Nanobody variants against a DUF4286 family protein

The target is a DUF4286 family protein from Alphaproteobacteria.

Target sequence: MIHMVMVDIAPEQEAAFNEWYENVHIPEILACPGWRAATRRLVDEGGPKYAALYEIDGPEVYDTPEFNAIKGFGPFTAFVTNFRRIRLKPIPGRPGDWVVAS

Starting nanobody, numbered sequentially along the chain: QVQLVESGGGLVQPGGSLRLSCVASGFTFPDSDDIFDGWFRQAPGKEREGLSRIDVRDPRITSYSDSVKGRFTISRDNAKNTVYLQMNSLKPEDTAVYYCARIVISDRAPEAIEYWGQGTQVTVSS

This is the structural model for those sequences.
């Protein structure tokens, strides 16, 4: 299952937000049970500007003491806007693997 | 049955001060969610403008727009579940309807949940 979070960030906080997200937030999330991998991308068109994608075991990963000890956007709470969360699951009966060019 | 109620608006002369209050009721504080309060304003013929934000769990975390930085101060009394906007050195350009809002962000929800007050009029006129 993929858990994707998208946000905008106040321009004056953007550099610090990216450093914190990569060096503090992602590592602490990946230490939680069921959070397997993470990557961040700039959203090319539309918005919000940043996307964080996580491979998770399922929605039960939100209910662990380790995850609930994390304070969301931490010191950036007052600076984020346009939050969206999208979850992606496999299409029923399909493995969801990458289909690669031959 | 959640509510946000603004008060403290009115007529003031340029250079004067006002303190806006916003009382929240019917809320419980989510344990793991991000929660912040904010002040916004809308002048006639203009878009709504964000002025200041404050983290509900750590009221030391605040932000201000450039238009009000140094003149306006956001604060909270968590015992009263009330957010304040102290407005100093008021100018005619500060004339607007002022709104408080509470924003809740959760990884469990697909979008932020926004709660808005009804607004209070502030008029700065000589």
């Amino acid at each position: 299952m993929i858990h994707m979070v998208m946000v905008d960030i106040a321009p004056e906080q953007e550099a610090a937000f990216n450093e914190w997200y990569e060096n503090v937030h992602i590592p602490e999330i990946l230490a939680c049970p069921g959070w397997r991998a993470a990557t961040r991308r700039l959203v090319d068109e539309g918005g919000p500007k940043y996307a964080a994608l996580y491979e998770i075991d399922g929605p039960e990963v939100y209910d662990t003491p380790e995850f609930n000890a994390i304070k969301g956007f931490g010191p950036f709470t007052a600076f984020v806007t346009n939050f969206r969360r999208i979850r992606l699951k496999p299409i029923p009966g399909r493995p969801g693997d990458w289909v690669v060019a031959s | 049955q959640v509510q946000l109620v603004e008060s403290g608006g009115g007529l003031v002369q340029p250079g004067g001060s006002l303190r806006l209050s916003c009382v929240a009721s019917g809320f419980t504080f989510p344990d793991s969610d991000d929660i912040f309060d904010g002040w916004f304003r809308q002048a006639p013929g203009k878009e709504r403008e964000g002025l200041s934000r404050i983290d509900v769990r750590d009221p030391r975390i605040t932000s201000y727009s450039d238009s009000v930085k140094g003149r306006f101060t956001i604060s909270r009394d968590n015992a009263k579940n009330t957010v304040y906007l102290q407005m100093n050195s008021l100018k005619p350009e500060d004339t607007a309807v002022y709104y408080c809002a509470r924003i809740v962000i959760s990884d469990r929800a697909p979008e932020a949940i926004e709660y808005w007050g009804q607004g209070t009029q502030v008029t700065v006129s000589s």

None of these binders has been made or tested, and every structure and binding effect is a prediction.

Step 1 is D34L, in the binder's CDR1, and the predicted binding verdict is strongly unfavorable. D34 rests against target loop residues G72, F73 and T77, hydrogen bonding to T77 and the F73 backbone. Leucine is similar in size but its side chain can form neither bond, which may be why the variant has no reliable placement on the target. The starting sequence remains the working design.

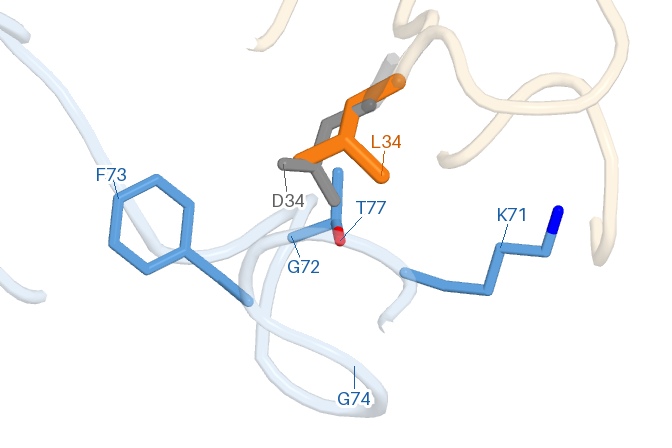
D34L beside target K71, G72, F73, G74 and T77, with the old side chain gray, the new one orange and target residues blue. Dashes in these pictures mark polar contacts in a single prediction; some don't hold up in repeat predictions, and the text doesn't count them.

With R108L in step 2, the binder is predicted to hold the target far less firmly. This CDR3 arginine forms a salt bridge with target D63, lies against Y62, and hydrogen bonds to N68 and the Y62 backbone, while its own backbone bonds to target R85. Leucine yields no convincing complex, plausibly because it lacks both the charge and the hydrogen bond donors. R108 stays.

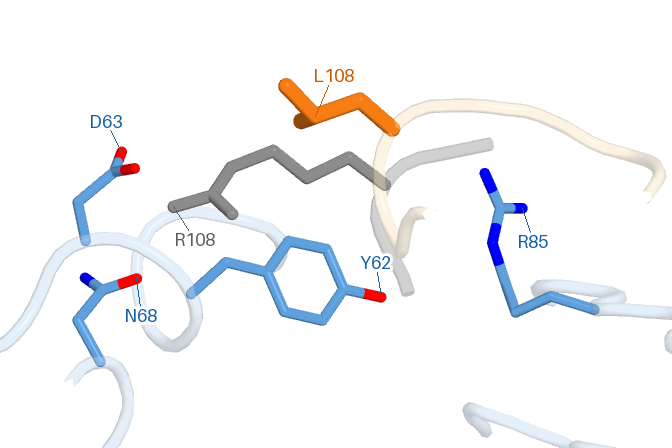
R108L laid onto the earlier design's pose, with target Y62, D63, N68 and R85.

For step 3, R53M in CDR2, the predicted outcome is a large loss of affinity. R53 contacts target A78 and hydrogen bonds to the backbone of V80. Methionine keeps a long, flexible side chain, yet the binding mode becomes uncertain, suggesting that the polar tip of arginine matters. The change is dropped.

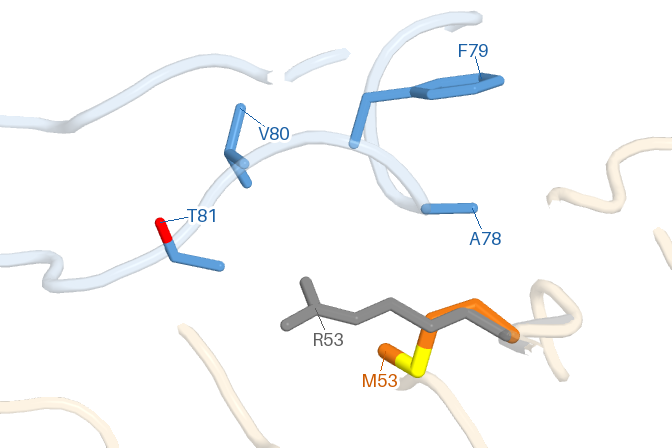
R53M laid onto the earlier design's pose, with target A78, F79, V80 and T81.

Looking at D34E in step 4, the computed verdict is strongly unfavorable. Glutamate keeps the charge of aspartate but adds a methylene, and no dependable pose emerges. The shorter side chain may place its carboxylate better for target T77 and the F73 backbone. The working design keeps D34.

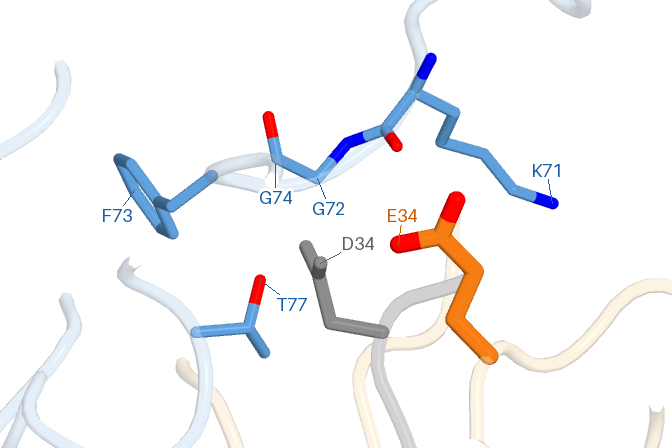
D34E beside the target loop residues K71, G72, F73, G74 and T77.

With S32R in CDR1 and R53G and T62N in CDR2, the step 5 binder is expected to hold the target less firmly. R32 trades a hydrogen bond to target N68 for a salt bridge with D63. G53 loses the bond to target V80 and only grazes A78, and N62 has no lasting contact where threonine brushed target F79. Binder S63 also loses its bond to target A78, and binder D107 leaves target H3 and F67. Removing R53 is a plausible cause given step 3, but the changes are not separated here, and none is kept.

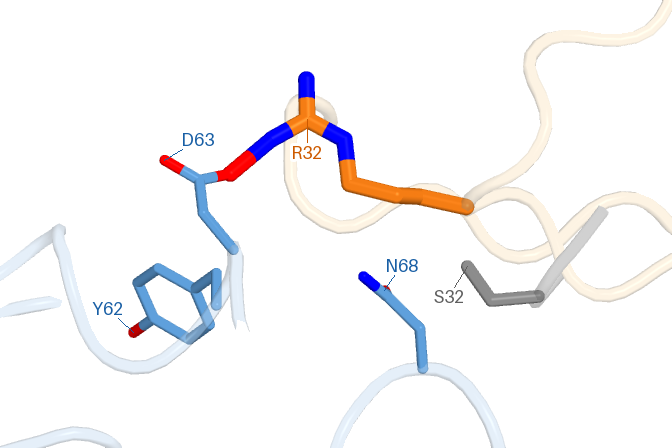
S32R with target Y62, D63 and N68.

Step 6 is D107I, in CDR3, and the predicted outcome is a gain of affinity. Both residues sit against target H3, Y62 and F67 and bond to target R85 through their backbone. The likely difference is chemical: a branched hydrocarbon suits these rings better than a carboxylate, which is costly to remove from water. Although binder R108 no longer lies against target Y62, I107 enters the working design.

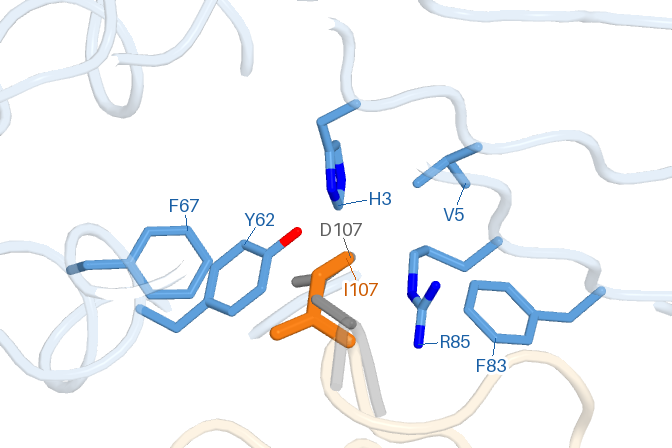
D107I among target H3, V5, Y62, F67, F83 and R85.

Step 7 combines D31S, I61Y and E111G, one in each CDR, and the modelled binding verdict is strongly unfavorable. Beforehand, binder I61 rests on target P75, while D31 only skims target N68 and K71, and E111 skims target F83 and R84. The variant cannot be placed with confidence, so the contacts do not show which change is responsible. All are set aside.

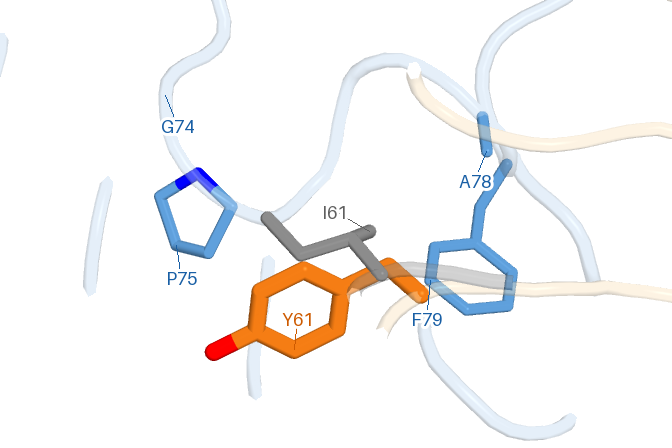
I61Y with target G74, P75, A78 and F79.

With P110M in step 8, the predicted hold on the target is much weaker. P110, in CDR3, makes a backbone-to-backbone hydrogen bond with R85 on a target strand. Methionine could in principle do the same, but gives no trustworthy pose. Proline's rigid ring may keep the loop shaped for that bond, and it is retained.

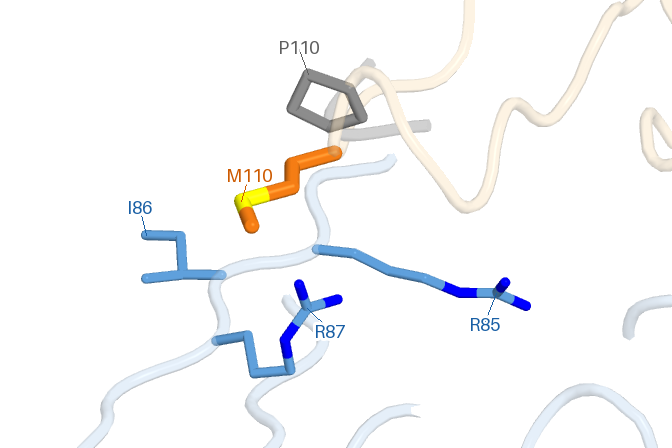
P110M alongside target R85, I86 and R87.

For step 9, I61E in CDR2, the prediction is a loss of affinity. Glutamate still meets target P75, as isoleucine does, but binder D55 loses its hydrogen bond to target T77. A charged side chain is probably a poorer partner for the nonpolar proline ring and may unsettle the neighboring part of CDR2. I61 stays.

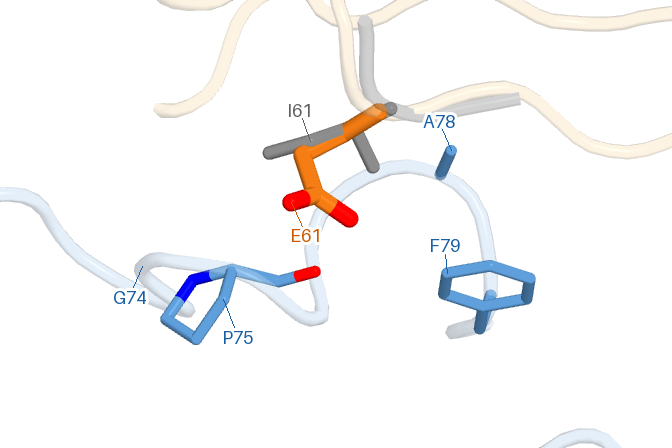
I61E near target G74, P75, A78 and F79.

Looking at step 10, with D34E and F36V in CDR1 and I105F in CDR3, the predicted binding verdict is strongly favorable. E34 keeps the contacts of aspartate except the hydrogen bond to target T77, and the smaller V36 still touches T77. F105 adds target V80 to the F73 and F83 contacts that isoleucine makes. Elsewhere, binder A112 reaches target F83, and binder S32 lets go of target N68.

An aromatic ring may fill the nonpolar patch more completely, and valine may ease the fit beside target T77, but neither change is tried alone. D34E by itself fares much worse in step 4, so it may simply be carried by its partners. All three join the working design.

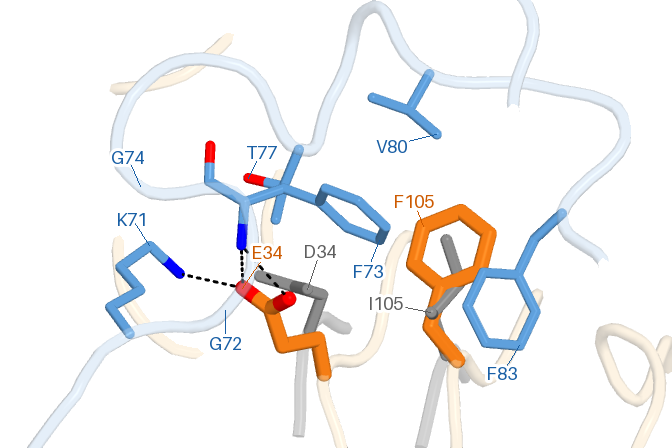
D34E and I105F with target G72, F73, T77, V80 and F83.

With I61V and T62Y in CDR2 and R108E in CDR3, the step 11 binder is modelled as holding the target less firmly. V61 stays on target P75, and the binder's new Y62, like threonine, hardly reaches target A78 and F79. E108 loses the salt bridge to target D63 and the bond to R85. Binder F105 shifts from target V80 to T77, binder E34 gains a bond to T77, and binder I107 leaves target H3. Charge reversal near target D63 is a reasonable suspect, though it is not isolated. The set is dropped.

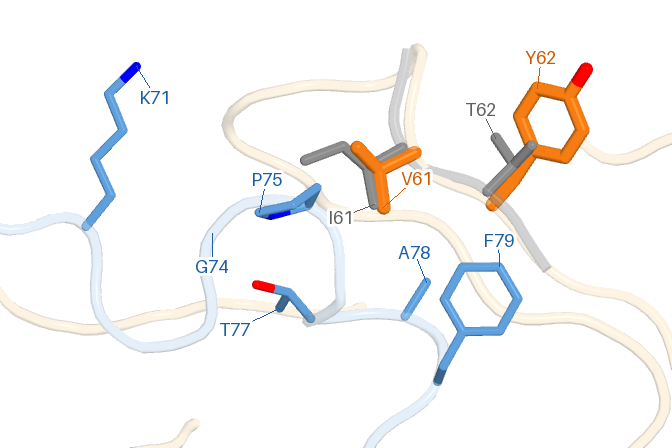
I61V and T62Y with target P75, T77, A78 and F79.

Step 12 is V36Y, in CDR1, and the computed outcome is a large loss of affinity. Tyrosine extends the contact from target T77 to A78, while binder framework residue S63 stops resting on A78. New hydrogen bonds even appear, from binder S32 to target N68 and from binder E34 to target T77 and the G72 backbone, so the contacts do not readily explain the result. A large ring may fit poorly here, which would agree with step 10. V36 is kept.

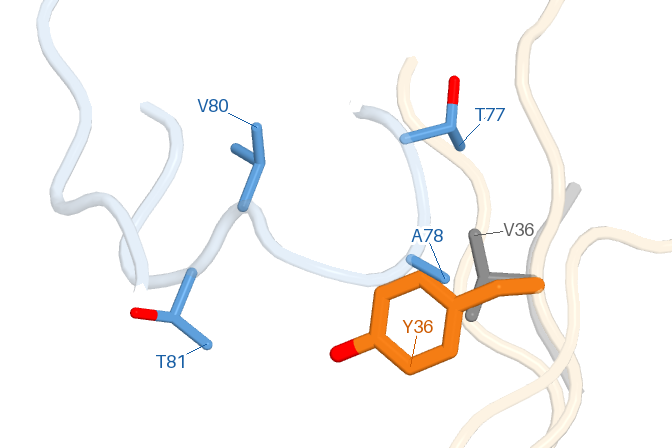
V36Y beside target T77, A78, V80 and T81.

Looking at D55N in step 13, the expected effect on binding is unfavorable. This CDR2 residue keeps its hydrogen bond to target T77 and now also rests against it. Binder E34 and F105 gain contacts with T77 too, while E34 no longer lies against target F73. These shifts give no clear explanation, but the neutral amide may give up an attraction to nearby target K71. D55 remains.

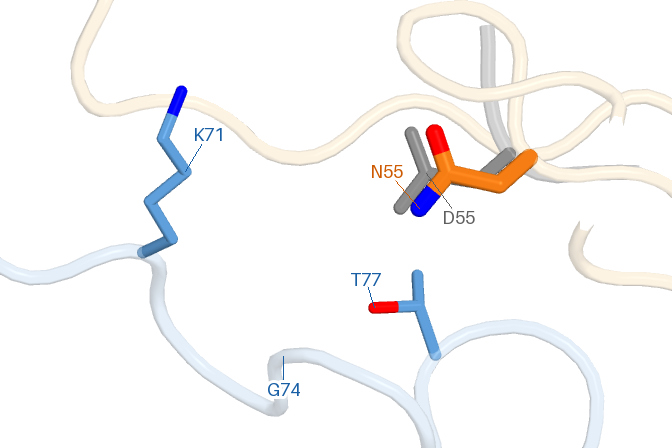
D55N with target K71, G74 and T77.

With R108Q in step 14, the binder is predicted to grip the target far less firmly. Arginine's salt bridge to target D63 and its backbone bond to R85 disappear. Glutamine instead sits against target N68 and bonds through its backbone to target K71, suggesting a different seating of CDR3. As with leucine and glutamate, loss of the positive charge is a plausible cause, and the change is rejected.

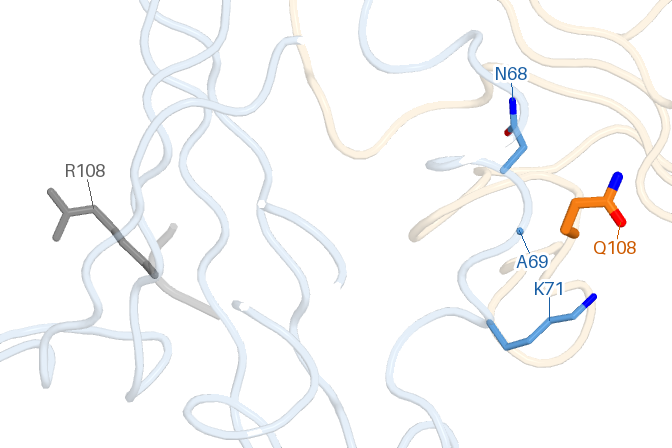
R108Q with the old binder laid onto the new pose, beside target N68, A69 and K71.

For step 15, S106F in CDR3, the predicted outcome is a large drop in affinity. Serine and phenylalanine alike make only glancing contact with target F83, so the ring finds no new partner. Meanwhile binder E34 loses its close fit against target F73, and binder F105 leaves target V80. The added bulk may distort the loop between F105 and I107. S106 stays.

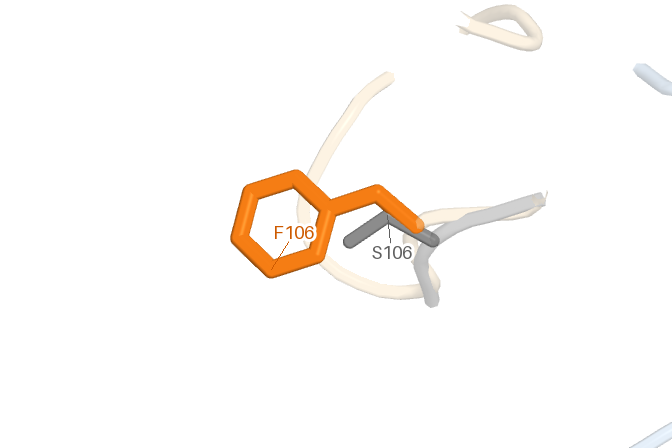
S106F, with no target residue close enough to be drawn.

Step 16 is E34D, in CDR1, and the modelled binding verdict is favorable. Aspartate no longer lies against target F73, but hydrogen bonds to the backbones of both G72 and F73, where glutamate bonds only to F73. It still touches target G72 and T77. In agreement with step 4, the shorter acid seems to suit this loop better, and the change is kept.

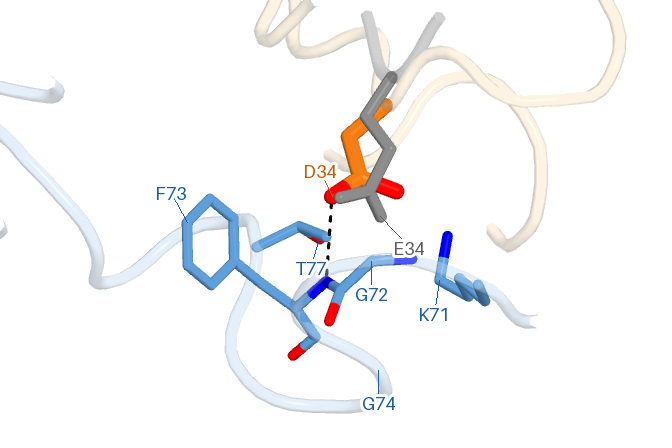
E34D beside target K71, G72, F73, G74 and T77.

The best design overall is that of step 16, which differs from the start by F36V, I105F and D107I. It is predicted to bind far better than the start, with a confidently modelled interface.

Final sequence: QVQLVESGGGLVQPGGSLRLSCVASGFTFPDSDDIVDGWFRQAPGKEREGLSRIDVRDPRITSYSDSVKGRFTISRDNAKNTVYLQMNSLKPEDTAVYYCARIVFSIRAPEAIEYWGQGTQVTVSS

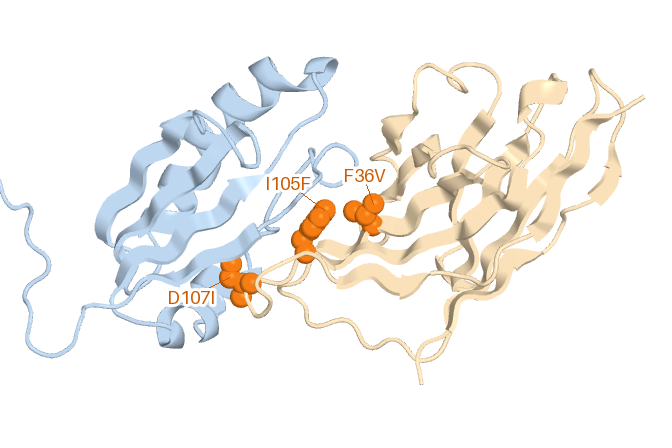
The final complex, with the target pale blue, the binder pale orange and the side chains that differ from the start as orange spheres.

Against this target, the predictions favor a CDR3 with nonpolar side chains facing the aromatic residues: I107 against target H3 and Y62, and F105 against target F73, V80 and F83. F105 is supported only together with the compact V36, which sits on target T77. The backbones of binder I107 and P110 both bond to target R85. Arginine is preferred at binder position 108, possibly for its charge near target D63, although that salt bridge is not among the final model's contacts.

Along the target loop from K71 to V80, the predictions favor closely matched polar groups. The binder offers a short acid at 34 for the G72 and F73 backbone, an acid at 55 that bonds to T77 and forms a salt bridge with K71 in the final model, and arginine at 53 for the V80 backbone. Its nonpolar I61 covers target P75, and its S63 meets target A78 and F79. The predictions argue against lengthening or neutralizing binder D34, removing the charge at 53, 55 or 108, placing an acid at 61 or 107, replacing P110, and introducing tyrosine at 36 or phenylalanine at 106.